# A minibinder for a short-chain dehydrogenase

A methionine at the very start of the target chain marks one edge of this site, which runs across a largely nonpolar helix face to neighbouring strands and loops. The target is a short-chain dehydrogenase from a Deltaproteobacteria bacterium, and the sequence shown may be one domain of it. All structures and binding changes here come from computation, not experiment.

Target: MDLENKVALVTGAGVRIGQAVAVKMGQLGMRLVIHYHHSEEGAKQTIQRLPGKKSRHLVLQADLKDVSAIKELVHKAEKQVGPVSVLVNNAAEFFPTPLFSATEEEWDHLLALNLKAPFFLSQALGENMKSSGEGKISIW

Starting binder: SSREKAIKFLFAIFPVIFPDYDLSEERFEELFDAMVENIGDPEKQAKLILAYLAGGKDPDKADTSKFSLEEFKQAILFQNIFMSVINQ

Modelled complex:
Amino acid sequence: MDLENKVALVTGAGVRIGQAVAVKMGQLGMRLVIHYHHSEEGAKQTIQRLPGKKSRHLVLQADLKDVSAIKELVHKAEKQVGPVSVLVNNAAEFFPTPLFSATEEEWDHLLALNLKAPFFLSQALGENMKSSGEGKISIW
Amino acid sequence: SSREKAIKFLFAIFPVIFPDYDLSEERFEELFDAMVENIGDPEKQAKLILAYLAGGKDPDKADTSKFSLEEFKQAILFQNIFMSVINQ
Repeated sequence: MDLENKVALVTGAGVRIGQAVAVKMGQLGMRLVIHYHHSEEGAKQTIQRLPGKKSRHLVLQADLKDVSAIKELVHKAEKQVGPVSVLVNNAAEFFPTPLFSATEEEWDHLLALNLKAPFFLSQALGENMKSSGEGKISIW
Repeated sequence: SSREKAIKFLFAIFPVIFPDYDLSEERFEELFDAMVENIGDPEKQAKLILAYLAGGKDPDKADTSKFSLEEFKQAILFQNIFMSVINQ
């Protein structure tokens, strides 16, 4: 396979690991969709580190707990940079949740970012691949 | 070959995700092939990653208790990137 000039969508790409992965994929010749939710300044730094013209790449904000926001994110990416070939689900957060203080909201937040968002991102990208006939998706 | 291109790409990504570990290209290729053999078993793929980081290759014999939660998250992240790349 050849990933040069193909598109990678990196979720949570304004923070430490996601930022580093996005920059490395850009150095390897990919076009990047840099997703963030809260880390706008980090996302701006990520795109500044990418090689080539900044217009090759895209910075998009989305709340990945919201399925309609996920669909809009994929639609904007498809329209502006093309079909996504590689999805990096980095927006997941794992943090200690003490047994006796964990709330239902914390639990729902973890499931939404770690399970629901990757599933609906993959679904939206799979629909896009069927329409274009380009790229593959792994549901896992 | 498509396998060789995937190995080169993923080997370039590996130290970005695991900056505190030093895995030789030969050992990475072994890990890559072991992960391909276990497509459909993401838990075993993640355990293989951790076993190789620990200097072994048997996912059931590595002492994974010495890995932090963050390192486990990084193993899951790399496993997901691996699957996204090899399906291209």

The 88-residue binder meets the target through its helices 1 and 4. Each mutant is built on and compared with the template, the best design so far. Substitutions are always in the binder.

## 1. F9S

Once F9S is introduced, the predicted interaction weakens sharply. In helix 1, Phe9 lies against the target's Leu3, Met25, Leu28 and Met30, whereas serine reaches only Leu3. The small polar side chain probably leaves this hydrophobic patch uncovered.

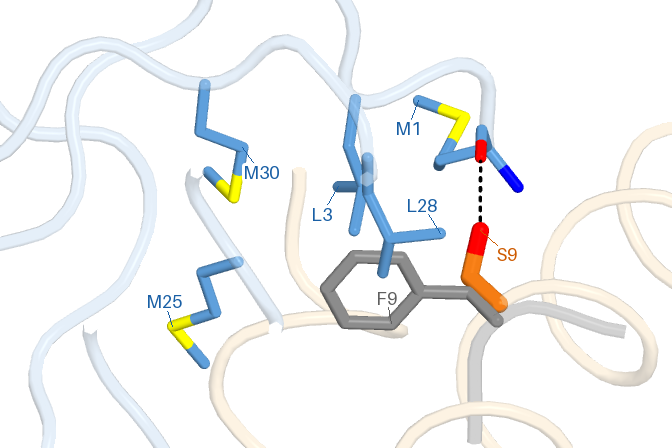
F9S near target Met1, Leu3, Met25, Leu28 and Met30, with the old side chain gray, the new one orange and target residues blue. Only one of the repeated predictions is pictured each time, with dashes for its possible hydrogen bonds; the text follows the consensus of the predictions, so the two can differ.

## 2. V16Y, Q79L and N87L

The modelled interface after V16Y, Q79L and N87L is far less stable, with no reliable placement of the binder. In the template, Val16 sits against target Ala20, Val21 and Lys24, Gln79 grazes target Trp140, and Asn87 hydrogen-bonds to target Ser138. Tyrosine may be too bulky, and leucine cannot make that bond, but the effects cannot be separated.

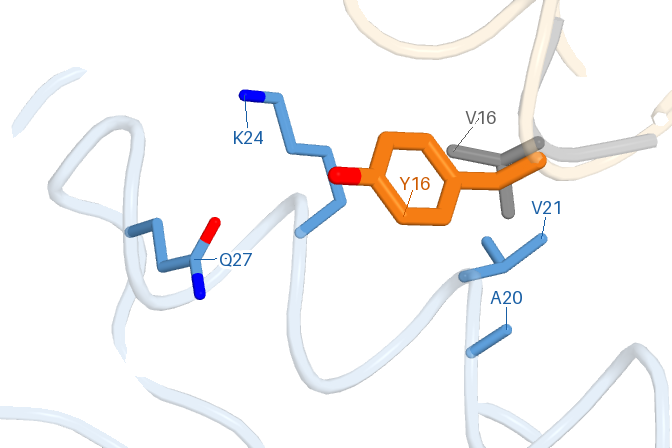
V16Y near target Ala20, Val21, Lys24 and Gln27.

## 3. F9I and A12F

Were the binder to take on F9I and A12F, the predicted result would be a large loss of binding. Ile9 touches target Met1, Leu3 and Leu28 but misses Met25 and Met30. Phe12 extends beyond alanine's contact with target Leu28 to Lys24 and Gln27, while binder Ile13 loses target Lys24 and Met25. Moving the aromatic bulk one turn along seems to unseat helix 1.

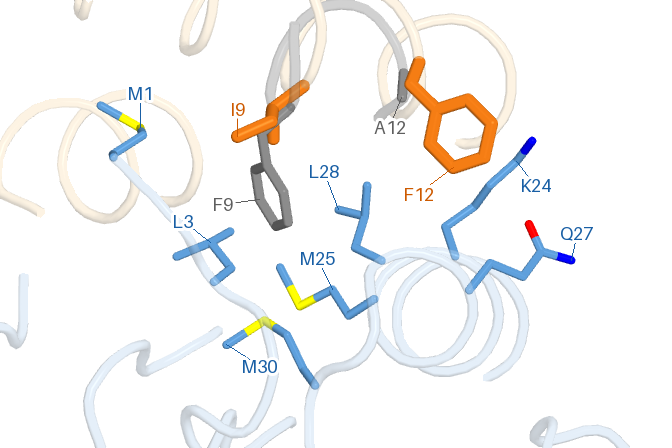
F9I and A12F near target Leu3, Lys24, Met25, Gln27, Leu28 and Met30.

## 4. I76H and L77G

Once I76H and L77G are in the sequence, expected affinity is lower. Neither residue at position 76 holds a steady contact, while glycine gives up Leu77's packing against target Asn90. Glycine may also loosen helix 4, though the histidine could share responsibility.

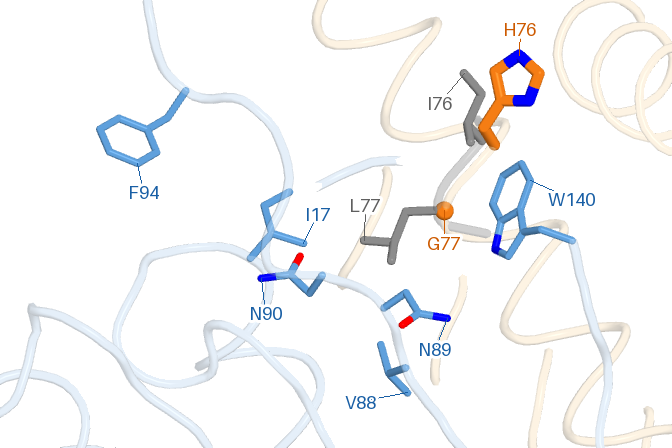
L77G and I76H near target Ile17, Val88, Asn90, Phe94 and Trp140.

## 5. I17E, L69R and K73R

With I17E, L69R and K73R introduced, the predicted interaction weakens. Binder Ile17 rests on target Val21, which glutamate only brushes. Arg69 keeps leucine's contact with target Phe94 but loses Phe95. Arg73 stays on Phe94 and adds hydrogen bonds to target Asn90 and the Ala92 backbone, which apparently cannot offset putting charges at nonpolar contacts.

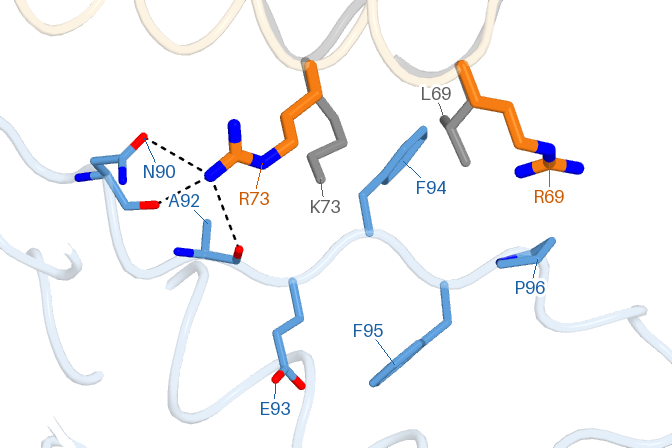
K73R and L69R near target Asn90, Ala92, Phe94 and Phe95.

## 6. V16L and Q79E

The interface after V16L and Q79E is predicted to be less stable. Leu16 keeps target Ala20 and Lys24 but loses Val21, and Glu79 drops the faint contact with target Trp140. Binder Ala12, Ile13 and Ile17 also lose packing, suggesting that the longer leucine props helix 1 away from the target.

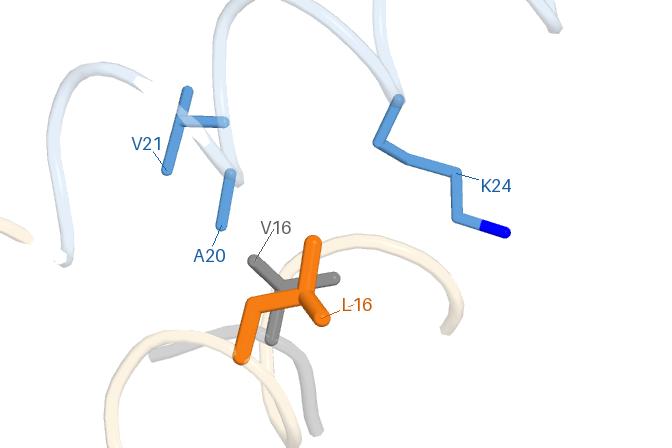
V16L near target Ala20, Val21 and Lys24.

## 7. A12S and I81Q

Adopting A12S and I81Q would bring a large predicted loss of binding, and the binder's position becomes uncertain. In the template, Ala12 touches target Leu28 and Ile81 touches target Val88. Both substitutions put polar groups against hydrocarbon, so either could be responsible.

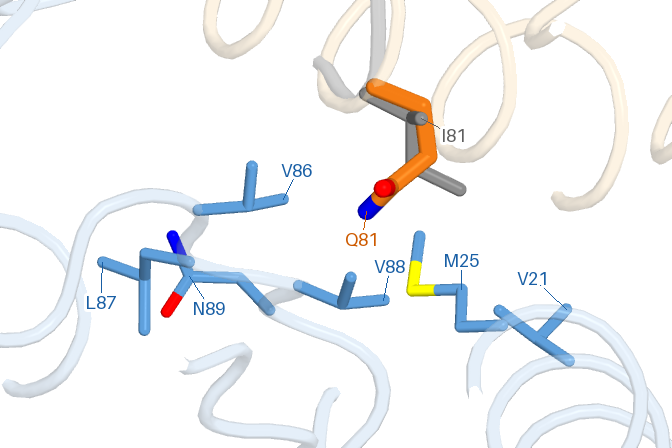
I81Q, laid onto the earlier design's pose, near target Val21, Met25, Val86 and Val88.

## 8. L77Y and S84Y

Once L77Y and S84Y are in place, expected affinity is much lower, and no dependable complex emerges. Leu77 normally packs against target Asn90, and Ser84 hydrogen-bonds to the backbone of target Leu87. The large rings may not fit between helix 4 and the target.

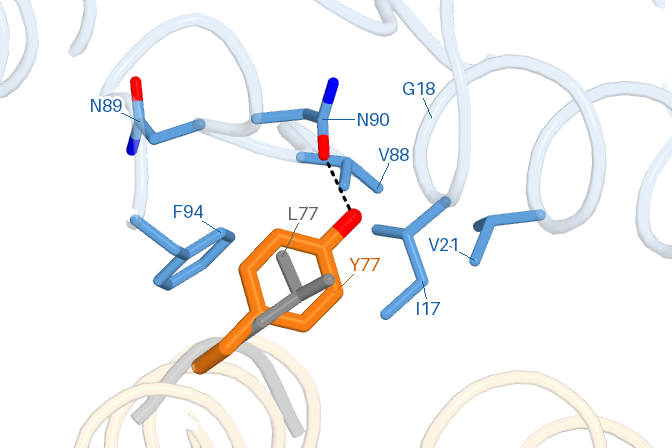
L77Y near target Ile17, Val21, Val88, Asn90 and Phe94.

## 9. K73W

With K73W introduced, the predicted interaction persists essentially unaltered. Tryptophan lies on target Phe94, as lysine does, and also reaches target Asn114. The position seems to have room for bulk without rewarding it, and the template keeps lysine.

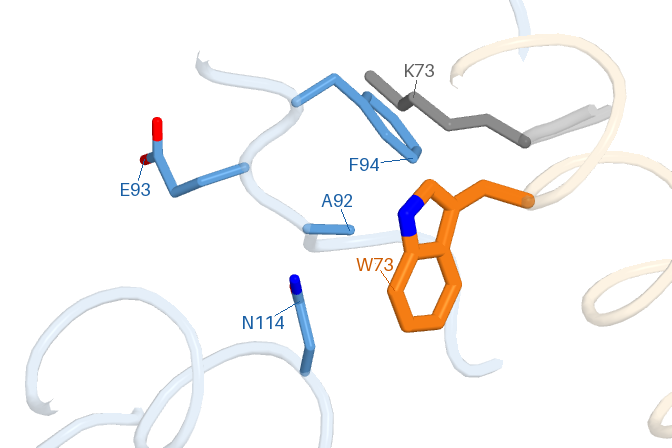
K73W near target Ala92, Glu93, Phe94 and Asn114.

## 10. I13V and V85T

The modelled interface after I13V and V85T is far less stable. Ile13 covers target Lys24, Met25 and Leu28, but the shorter valine only skims Lys24 and Leu28. Threonine, valine's polar counterpart, loses Val85's packing on target Met1, Leu3 and Val86. These modest chemical changes thin the hydrophobic contact of both helices at once, which may explain the size of the drop.

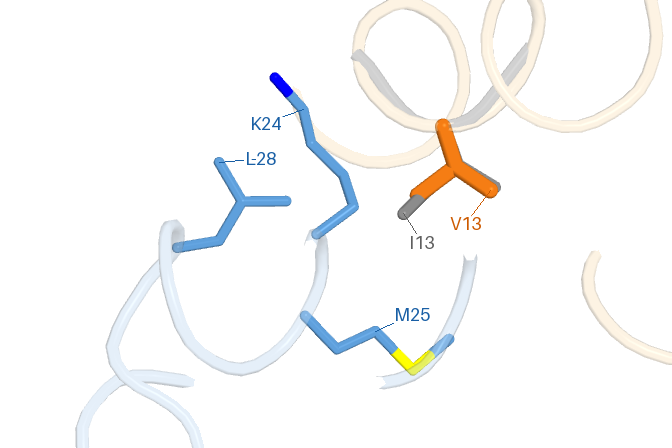
I13V near target Lys24, Met25 and Leu28.

## 11. K73Q and N80D

Were the binder to take on K73Q and N80D, the predicted result would be improved binding. Gln73 keeps lysine's packing on target Phe94. Asn80 only grazes target Trp140, whereas Asp80 hydrogen-bonds to the backbone and side chain of target Asn89. The carboxylate, a good acceptor, is a plausible source of the gain, but it is not tested alone. This mutant becomes the template.

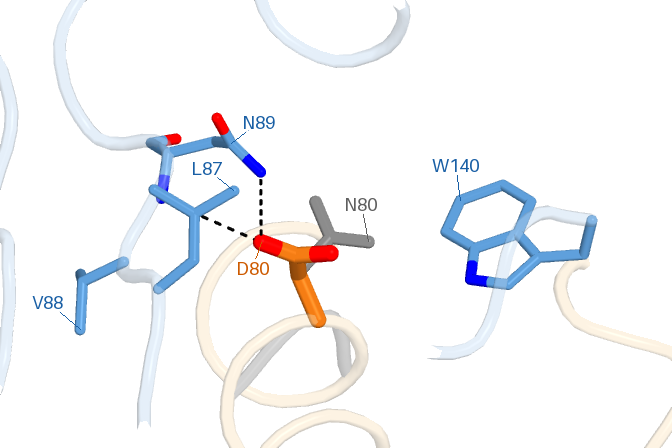
N80D near target Leu87, Val88, Asn89 and Trp140.

## 12. Q73R

Once Q73R is in the sequence, expected affinity is about the same. Arginine trades packing on target Phe94 for hydrogen bonds to the backbone and side chain of target Asn90. The exchange appears even, and Gln73 stays.

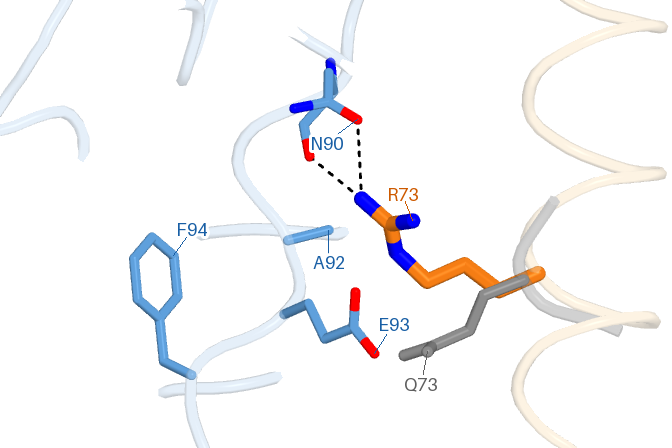
Q73R near target Asn90, Ala92, Glu93 and Phe94.

## 13. Q73V, L77T and Q88Y

With Q73V, L77T and Q88Y introduced, the predicted interaction weakens sharply and the binder has no trustworthy position. In the template, Gln73 and Leu77 lie on target Phe94 and Asn90, while the terminal Gln88 touches target Leu3 and hydrogen-bonds to the target's Ser85 backbone. Valine and threonine are shorter and less suited to helices, and tyrosine may crowd the end, but none is isolated.

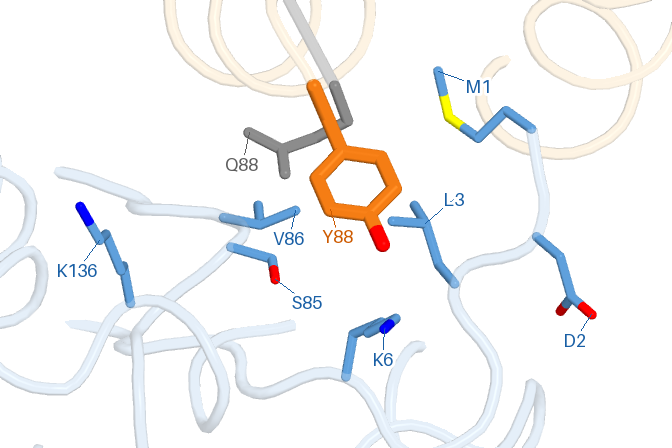
Q88Y near target Met1, Leu3, Lys6, Ser85 and Val86.

## 14. F9Y and S84N

The interface after F9Y and S84N is predicted to be less stable. Tyr9 keeps target Leu3, Leu28 and Met30 but loses Met25, perhaps because its hydroxyl suits the nonpolar patch poorly. Asn84 preserves the bond to the target's Leu87 backbone and adds packing on Val86. Elsewhere, Asp80 loses its bond to the side chain of target Asn89, so either helix may contribute.

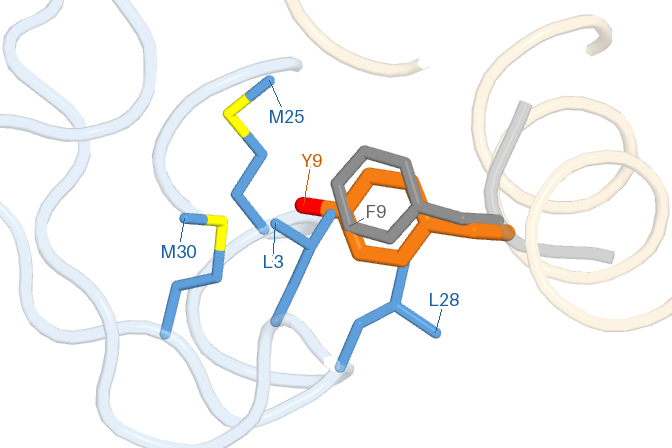
F9Y near target Leu3, Met25, Leu28 and Met30.

## 15. K5Y

Adopting K5Y would bring a predicted improvement in binding. In this template Lys5, early in helix 1, scarcely reaches target Met1. Tyrosine lies along target Met1, Asp2 and Leu3 and hydrogen-bonds to the Leu3 backbone, while binder Ala6 gains contact with Met1. A broad ring with a polar tip seems well matched to this loop. Tyr5 joins the template.

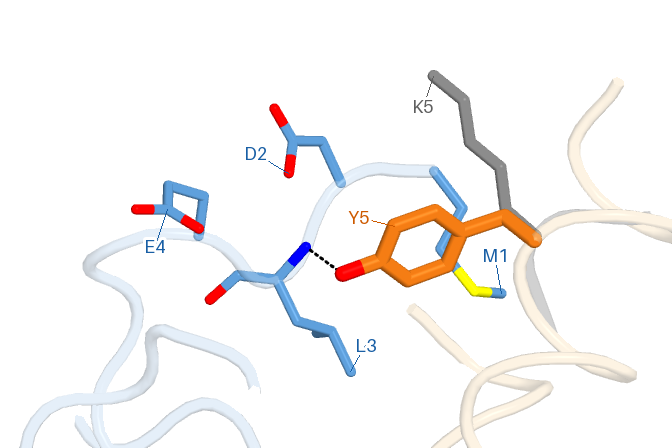
K5Y near target Met1, Asp2, Leu3 and Glu4.

## 16. F11L, P15E and S84Q

Once F11L, P15E and S84Q are in the sequence, expected affinity is higher. Gln84 keeps serine's bond to the backbone of target Leu87 and now packs against that residue too. Binder Ala12 gains target Lys24 and binder Asn87 gains a backbone hydrogen bond with target Lys136, although binder Gln74 loses target Ile17.

Positions 11 and 15 make no steady target contact before or after, but removing a proline could regularize helix 1. The credit cannot be divided, and all three substitutions carry forward.

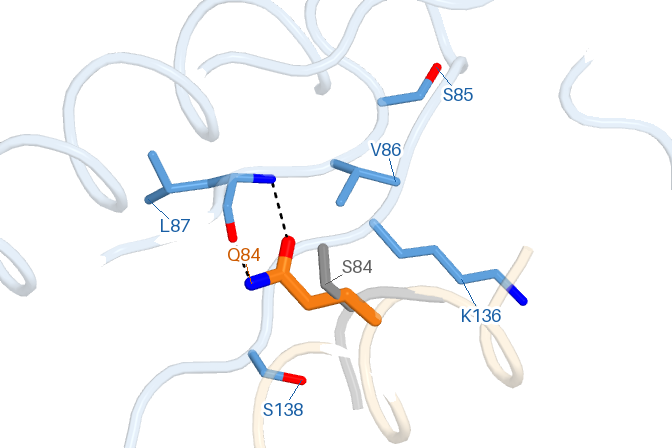
S84Q near target Ser85, Val86, Leu87, Lys136 and Ser138.

## 17. Y5L

With Y5L introduced, the predicted interaction weakens. Leucine only brushes target Met1, giving up tyrosine's packing on Asp2 and Leu3 and its backbone hydrogen bond. Binder Ala6 and Ala12 also lose target Met1 and Leu28, respectively. Hydrophobicity alone appears insufficient here, and Tyr5 stays.

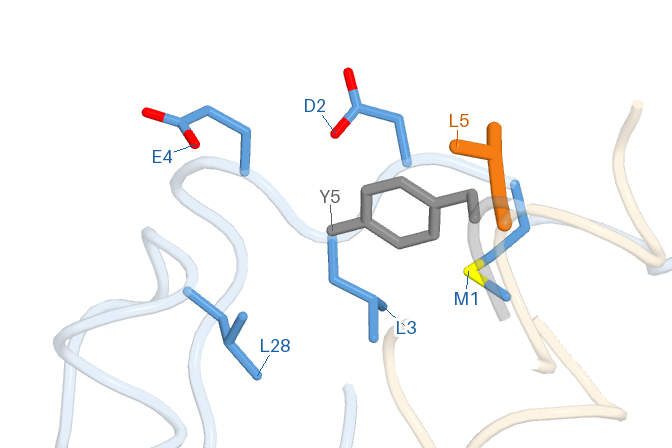
Y5L near target Met1, Asp2, Leu3, Glu4 and Leu28.

## The final design

Mutant 16 is the best overall, carrying K5Y, F11L, P15E, K73Q, N80D and S84Q. Its predicted binding is far better than the starting binder's, and its interface is modelled with confidence.

Final binder: SSREYAIKFLLAIFEVIFPDYDLSEERFEELFDAMVENIGDPEKQAKLILAYLAGGKDPDKADTSKFSLEEFQQAILFQDIFMQVINQ

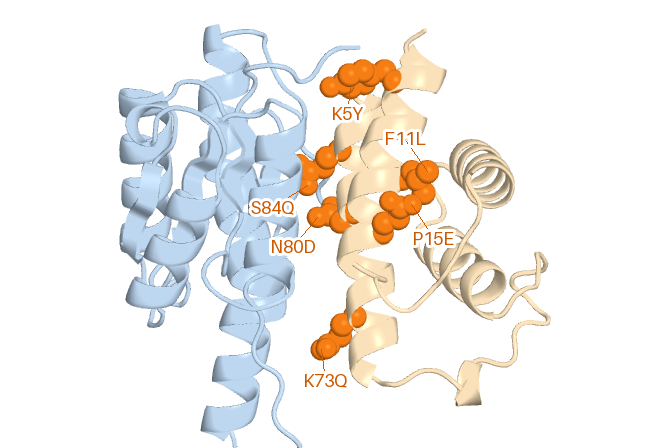
The whole final complex, with the target pale blue, the binder pale orange and side chains that differ from the start as orange spheres.

## What the target wants

On binder helix 1, the predictions favor tyrosine at position 5 along the target's N-terminal loop, and phenylalanine at 9 over target Leu3, Met25, Leu28 and Met30. Ala12, Ile13, Val16 and Ile17 continue this closely fitted nonpolar face along the target helix.

On helix 4, they favor nonpolar Leu69, Leu77, Ile81 and Val85, with Gln84 and the terminal Gln88 bonding to the target backbone. Asp80 and Gln84 both arrive with predicted gains, but neither is tested alone, and Asp80's bonds to target Asn89 are not evident in the final model. That model also shows an untested salt bridge from binder Glu70 to target Arg16. Position 73 is permissive, accepting lysine, tryptophan, glutamine or arginine.

The predictions argue against shrinking Phe9 or Ile13, adding bulk at 12, 16 or 77, and placing polar or charged groups on the nonpolar contacts. Apart from F9S, these warnings rest on combined substitutions, so they are firmer as a pattern than at any one position.